Student: The target is the ethyl tert-butyl ether degradation protein EthD from Stenotrophomonas chelatiphaga: MLVSYAGRLGDRFDREYYMTRHIPMVEEAWMPLGLQSTDVLFSANGDQEIAAVCLCKFKTEGAMHAALSAPETVAIMSDIERFTDIAPTRRILAGP

The starting binder is a nanobody, numbered sequentially along its chain: QVQLVESGGGSVQAGGSLRLSCAASGVTSSITAMGWFRQAPGKQREFVAAISIIDGSTYYADSVKGRFTITRDNAKNTMYLQMDSLKPEDTAVYYCNANAISEDDYLNFYWGQGTQVTVSS

Folding the sequences together gives this model.
């Protein structure tokens, strides 16, 4: 699952909170449900229309759907406002 | 579209109990989880509890574990928060929340307008 925060230059995105608070929250909640890794990238030069992306790899597609429906995900989604006003987009991607 | 209506807020003495209700209406078949949040004056809104509509599993903030119980009535699309052993620090506006997933795997979430809970010492 690819999570993207599409933003313009100057949109609020707290990178420190994201890496030190939000991502650990996601990992704690979703690793027991089949999350294998989170790979985070930020805009390199500040001229991109993407503030951040996270590649969330799950053991199976079924594990991903279970995680999205979990009660812990209620807490995860509400935490977004603490680091950004950008609404995330999600895309389901398959590996090779 | 999903609409959420909270009820059951009020005032109670410390050590007392209240039960909050949240009724969901509209396109409720897409709801996968529901939860409660609270915001005290001068503080950020914080997570309280959530329940999966799919399998009934629950998740609680540490500050309310053992005192609060979240339940659901699937027949009425209604979620409840039983709040026992209330403390003055539980005083807040309590908000209902619902997570919904569309057929395109698009995750939406909805908020109620809030209900006041006041716990007197």
């Amino acid at each position: 699952m690819l999570v993207s925060y599409a933003g313009r230059l100057g949109d609020r995105f707290d990178r420190e909170y994201y890496m030190t608070r939000h991502i650990p929250m996601v990992e704690e909640a979703w690793m027991p449900l089949g999350l294998q890794s989170t790979d985070v990238l930020f805009s390199a030069n500040g001229d991109q229309e993407i503030a951040a992306v996270c590649l969330c790899k799950f053991k199976t597609e079924g594990a991903m759907h279970a995680a999205l429906s979990a009660p812990e995900t209620v807490a995860i989604m509400s935490d977004i406002e603490r680091f950004t006003d950008i609404a995330p987009t999600r895309r389901i991607l398959a590996g090779p | 579209q999903v609409q959420l209506v909270e009820s059951g807020g009020g005032s109670v003495q410390a050590g007392g109990s209240l039960r909050l209700s949240c009724a969901a209406s509209g396109v409720t078949s897409s709801i996968t989880a529901m939860g409660w949040f609270r915001q005290a004056p001068g503080k950020q809104r914080e997570f309280v509890a959530a329940i999966s509509i799919i399998d009934g599993s629950t998740y609680y903030a540490d500050s309310v574990k053992g005192r609060f119980t979240i339940t659901r009535d699937n027949a009425k699309n209604t979620m409840y928060l039983q709040m026992d052993s209330l403390k003055p620090e539980d005083t807040a506006v309590y908000y209902c929340n619902a997570n919904a997933i569309s057929e395109d795997d698009y995750l939406n979430f909805y908020w109620g307008q809030g209900t006041q809970v006041t716990v007197s010492s």

Tutor: All structures and outcomes here are computed rather than measured, with each effect judged by comparing predicted interfaces.

Student: What happens with A33->Q in the binder's CDR1 and T58->W in CDR2?

Tutor: Predicted affinity is far lower. A33 only grazes the target's S69, A70 and V74, and T58 grazes P71. The larger residues may not fit there, but no reliable complex emerges to tell us. The starting design remains the baseline.

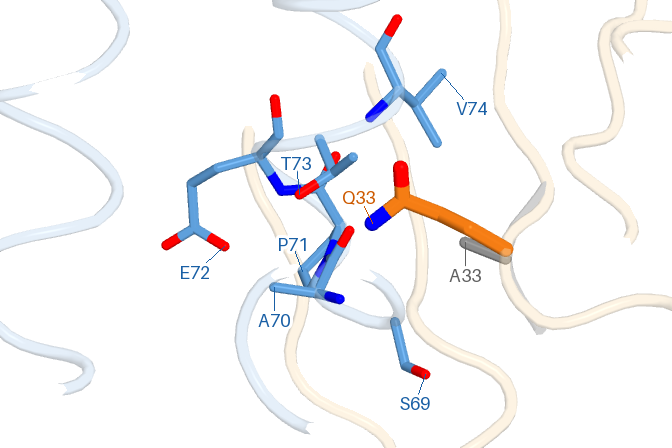
A33->Q laid onto the earlier pose near target S69 to V74, with the old side chain gray, the new one orange and target residues blue. The close-ups each come from a single predicted structure, whose polar contacts are dashed; the text follows the consensus of the predictions, so the two can differ.

Student: And T32->Y in CDR1 with N97->T in CDR3?

Tutor: This design ranks far lower. T32 rests against the target's S69, while N97 just brushes V74. A tyrosine ring might crowd S69, though the edited binder's placement is too uncertain to blame either edit.

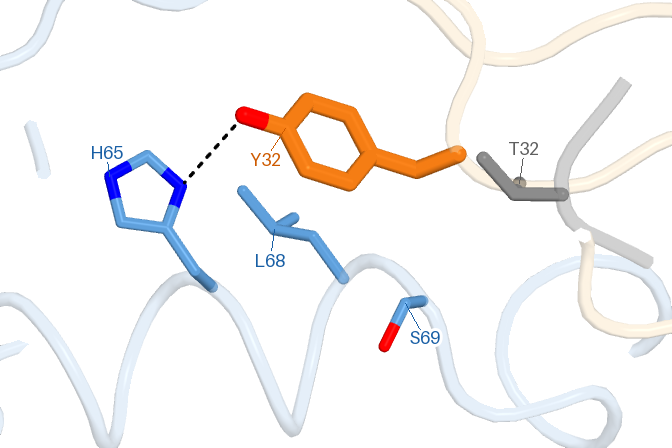
T32->Y near target H65, L68 and S69.

Student: What about N99->L and L107->F, both in CDR3?

Tutor: Predicted binding is improved, and this becomes the baseline. Position 99 shifts from the target's V74 to T73. F107 keeps leucine's contacts with target M77 and R90 and also reaches L68, while binder F109 gains contact with V74. The ring plausibly covers this largely nonpolar patch better, although the edits aren't separated.

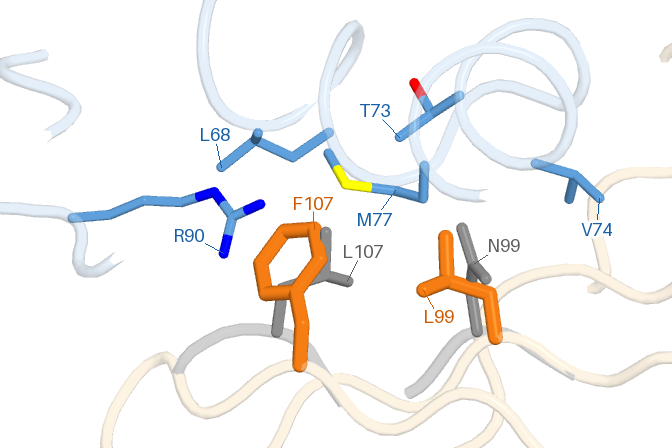
N99->L and L107->F with target L68, T73, V74, M77 and R90.

Student: How does Y106->L in CDR3 fare?

Tutor: Predicted binding is essentially unchanged. Neither residue makes lasting contact with the target in this pose, which probably explains the tolerance. The baseline keeps Y106.

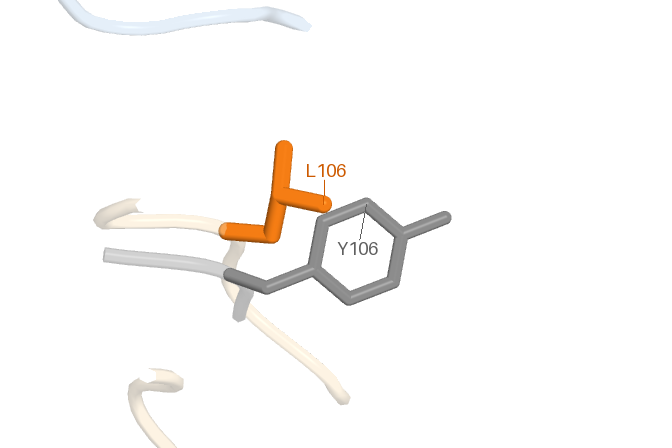
Y106->L, with no target residue close enough to draw.

Student: Suppose CDR3 takes L99->N and F109->D.

Tutor: Predicted affinity is much higher, and both edits enter the baseline. The restored N99 leaves the target's T73, hydrogen-bonds to the V74 backbone and touches V74 and M77. Its amide can make a bond that leucine's side chain cannot. F109 lay against target V74, M77 and S78, whereas the smaller D109 touches only M77.

Elsewhere, binder T32 gains a hydrogen bond to the target's L68 backbone, I54 meets S69, and I101 meets I92. Removing the ring may let the loops settle closer, but the credit belongs to the pair.

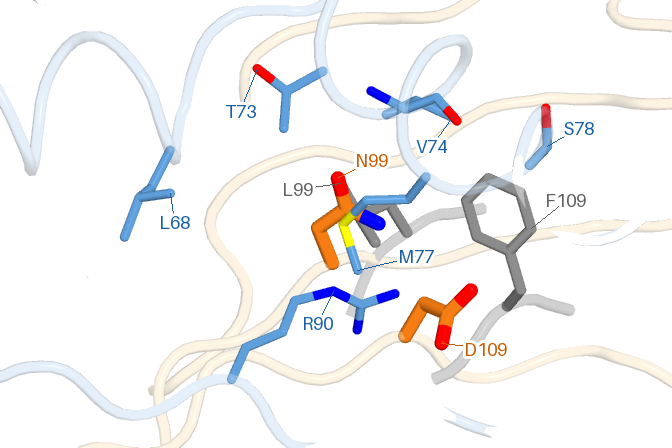
L99->N and F109->D with target L68, T73, V74, M77, S78 and R90.

Student: What do S52->D and S57->Y do in CDR2?

Tutor: They leave predicted binding greatly reduced, with no dependable pose. In the baseline, S52 hydrogen-bonds to the target's S69 backbone and S57 sits against P71. Aspartate lacks serine's donor hydroxyl, and tyrosine needs much more room, so either could be responsible.

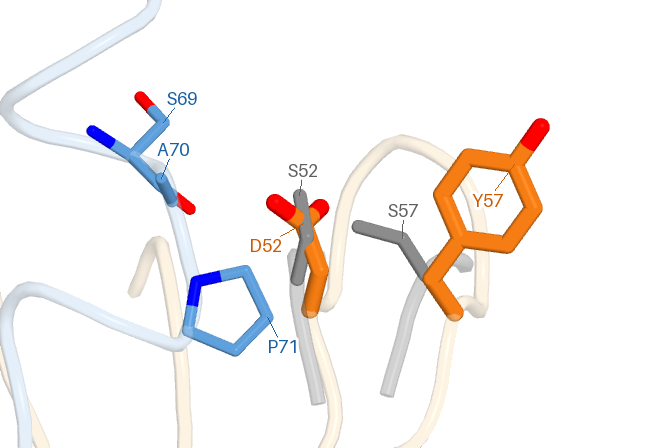
S52->D and S57->Y near target S69, A70 and P71.

Student: How about Y106->F with F107->W in CDR3?

Tutor: The design ranks lower. In the current baseline, Y106 does engage the target, lying against T89 and R91 and hydrogen-bonding to R91. Phenylalanine keeps the packing but loses the bond, consistent with its missing hydroxyl.

W107 retains F107's contacts with target M1, L68, T73, M77 and R90, including the backbone hydrogen bonding with R90, and adds W30. However, binder T32 and R45 lose their bonds to target L68 and R82, and N99 loses its packing against V74. The larger ring may push the partners out of alignment.

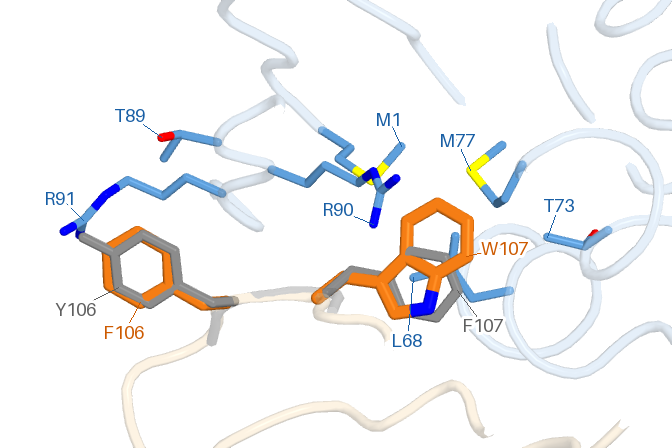
Y106->F and F107->W with target M1, L68, T73, M77, T89, R90 and R91.

Student: And D105->M with F107->I in the same loop?

Tutor: Predicted affinity is lower. D105 pairs its backbone with the target's I92. M105 instead bonds to R90 and lies along R90, R91 and I92. I107 keeps only the packing against target M77 and R90, perhaps because a short, branched side chain cannot span the patch. Binder T32, S52 and I54 also lose their hold on target L68 and S69.

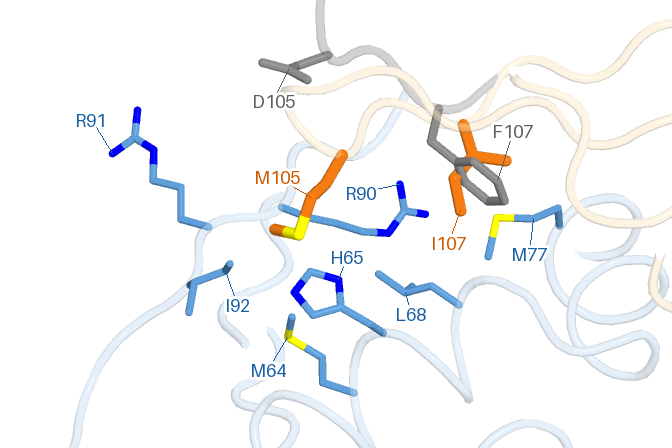
D105->M and F107->I, with the old binder laid onto the new pose, near target L68, M77 and R90 to I92.

Student: What does T58->I in CDR2 do alone?

Tutor: Predicted binding stays about the same. Both residues merely skim the target's P71, so threonine's hydroxyl seems dispensable. The baseline keeps T58.

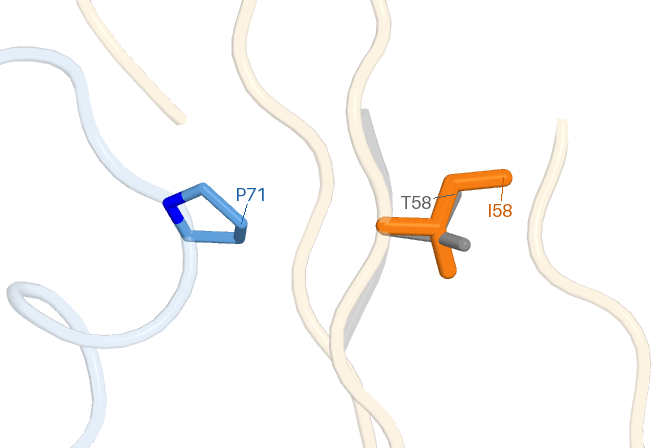
T58->I beside target P71.

Student: What if T58->V comes with F107->Y?

Tutor: That design ranks far lower. V58 still only skims the target's P71. Y107 hydrogen-bonds to the target's L68 backbone and touches T73, M77 and R90, but loses the packing against M1 and L68 and the bonding with R90. Binder T32 loses its bond to L68, and I101 and D105 let go of I92. Since isoleucine is tolerated at 58, tyrosine is the likelier cause.

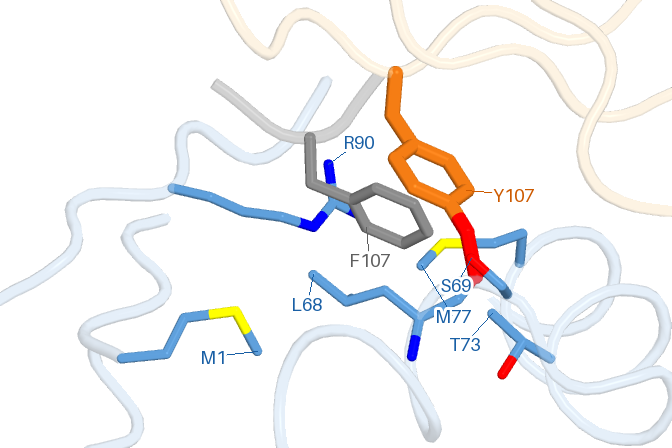
F107->Y with target M1, L68, S69, T73, M77 and R90.

Student: How do A50->I and S57->N in CDR2 turn out?

Tutor: Predicted binding is sharply reduced, and no convincing arrangement emerges. A50 fits against the target's P71 and V74, with S57 also against P71. Both edits add bulk beside that rigid proline, so crowding is a reasonable guess.

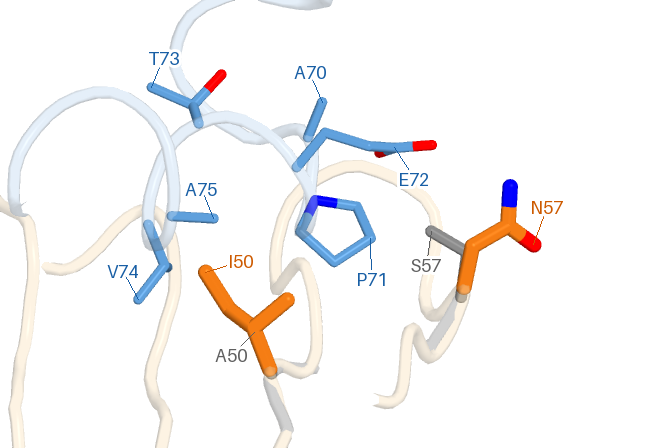
A50->I and S57->N laid onto the earlier pose near target A70 to A75.

Student: What about F107->Y by itself?

Tutor: Predicted affinity is far lower, so this edit alone is enough for a large loss. Of phenylalanine's contacts, only the packing against target M77 and R90 survives. Again binder T32 loses its bond to L68, and I101 and D105 release I92. The added hydroxyl probably fits poorly in this nonpolar patch and displaces the loop.

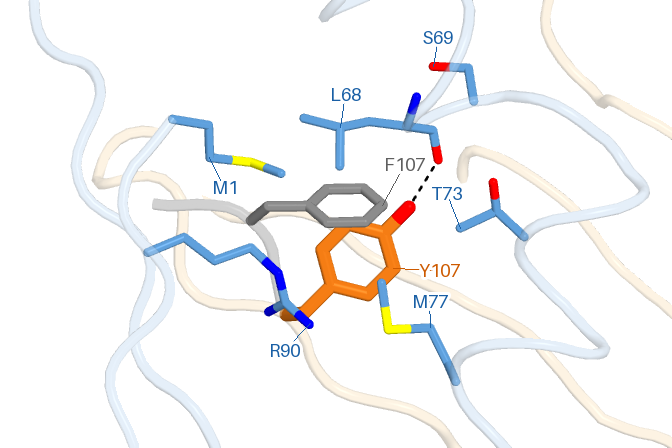
F107->Y near target M1, L68, S69, T73, M77 and R90.

Student: And S52->R in CDR2 with I101->M in CDR3?

Tutor: The pair ranks far lower. R52 touches the target's S69 and P71 and hydrogen-bonds to S69, but serine's bond to that residue's backbone is gone. M101 keeps isoleucine's contact with target L68 and loses I92. Binder T32, I54 and S57 also lose their links to L68, S69 and P71, suggesting that the long arginine may prop the loops away from the helix.

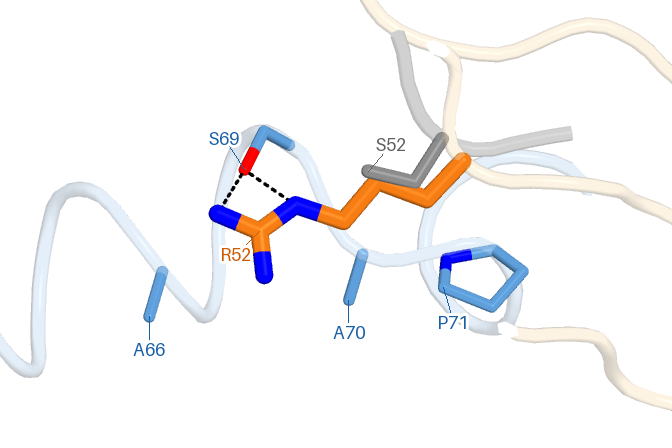
S52->R with target A66, S69, A70 and P71.

Student: What does D55->S in CDR2 do?

Tutor: Predicted affinity is higher, and the edit joins the baseline. Neither residue holds a stable contact with the target, and binder F47 even loses its contact with V74, so the contacts don't explain the gain. Removing a negative charge might act indirectly.

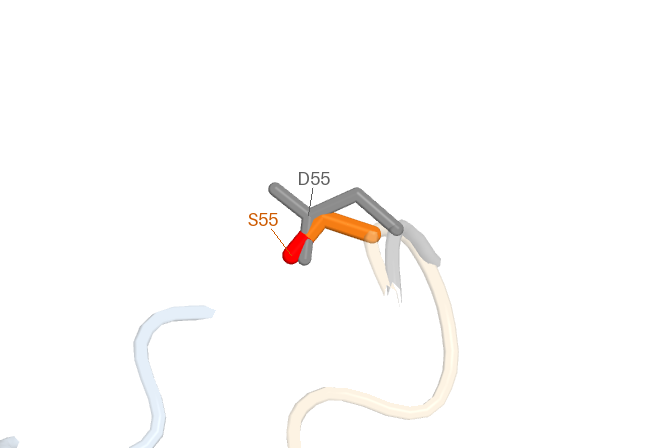
D55->S, with no target residue close enough to draw.

Student: How does A50->F in CDR2 fare?

Tutor: Predicted binding is greatly reduced, and the binder has no trustworthy placement. Alanine's methyl group nestles against the target's P71 and V74, apparently leaving no room for a ring. That also fits the earlier design containing I50.

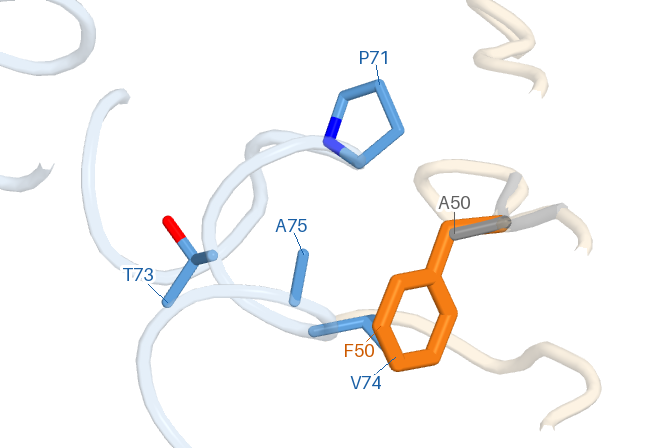
A50->F laid onto the earlier pose near target P71, T73, V74 and A75.

Student: What about I51->F in CDR2 with N99->D in CDR3?

Tutor: This ranks far lower, without a credible pose. I51 hardly reaches the target's P71, while N99 hydrogen-bonds to the V74 backbone. Aspartate cannot donate that bond and would bring a charge against a nonpolar surface. F51 could also disturb the binder's own packing, so the cause stays open.

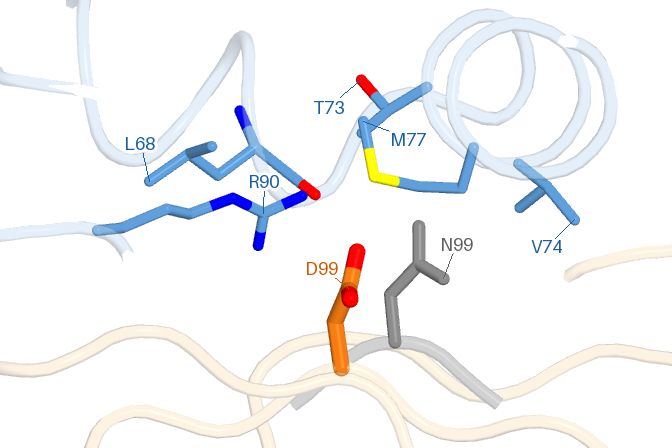
N99->D near target L68, T73, V74, M77 and R90.

Student: And D105->E with Y106->R in CDR3?

Tutor: Predicted affinity is lower. E105 loses the backbone pairing with the target's I92 and only brushes R90 and I92. R106 gives up tyrosine's contacts with target T89 and R91, possibly repelled by R91's like charge. Binder F47 regains V74, but T32 loses its bond to L68, I101 loses I92, and F107 loses M1.

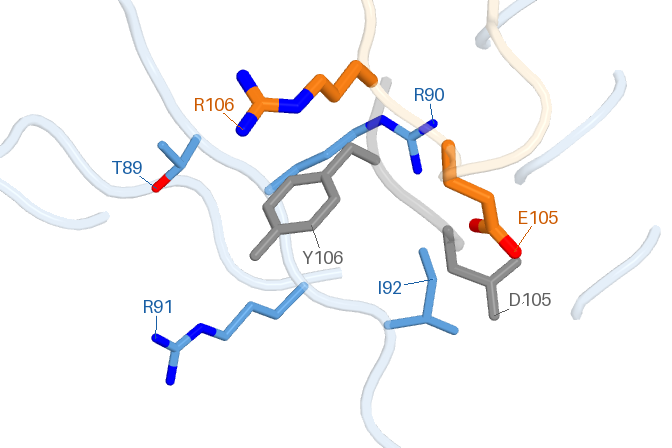
D105->E and Y106->R with target T89, R90, R91 and I92.

Student: What happens with T58->F and F107->I?

Tutor: Predicted binding is much reduced, with no well-defined complex. Isoleucine removes the ring that spans the target's M1, L68, T73, M77 and R90. The earlier I107 design still had a pose, whereas both designs with an aromatic at 58 lack one. Bulk near target P71 may therefore add to the damage, though neither isolates it.

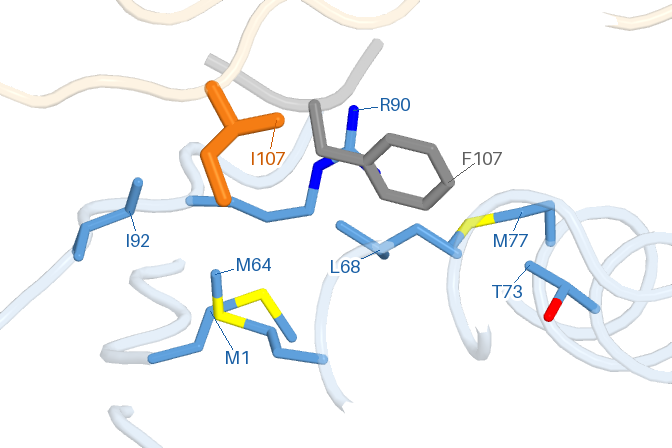
F107->I near target M1, L68, T73, M77, R90 and I92.

Student: Which design is best overall?

Tutor: The one carrying L107->F, F109->D and D55->S, with position 99 back at asparagine. It ranks far higher than the start, and its interface is confidently predicted: QVQLVESGGGSVQAGGSLRLSCAASGVTSSITAMGWFRQAPGKQREFVAAISIISGSTYYADSVKGRFTITRDNAKNTMYLQMDSLKPEDTAVYYCNANAISEDDYFNDYWGQGTQVTVSS

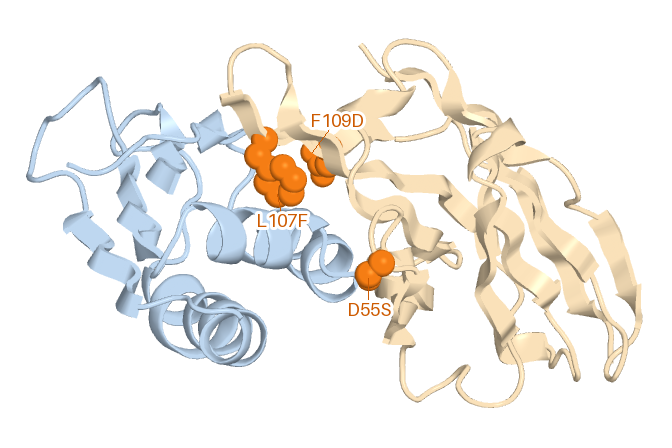
The final complex, with the target pale blue, the binder pale orange and side chains that differ from the start as orange spheres.

Student: So what does this target want from a binder?

Tutor: The predictions favor phenylalanine at binder position 107, covering the target's M1, L68, T73, M77 and R90. Beside it, D105 pairs with the target's I92 backbone, Y106 offers a ring and hydroxyl to R91, and nonpolar I101 bridges L68 and I92. They also favor N99, bonding to the target's V74 backbone, together with the compact D109.

Along the target's helical stretch from L68 to V74, they favor small binder residues: T32 and S52 for backbone hydrogen bonds, and A50 and S57 for a close fit. Serine is preferred to aspartate at 55, for unclear reasons. The framework contributes too, with F37, F47 and W111 against target V74, A75 and S78, and R45 forming a salt bridge with E81, though these positions are untested.

The clearest things to avoid are tyrosine at 107 and a ring at 50. On weaker evidence from paired edits, the predictions also disfavor tryptophan or isoleucine at 107, charge at 52, 99 or 106, and large side chains at 32, 33, 57 or 58.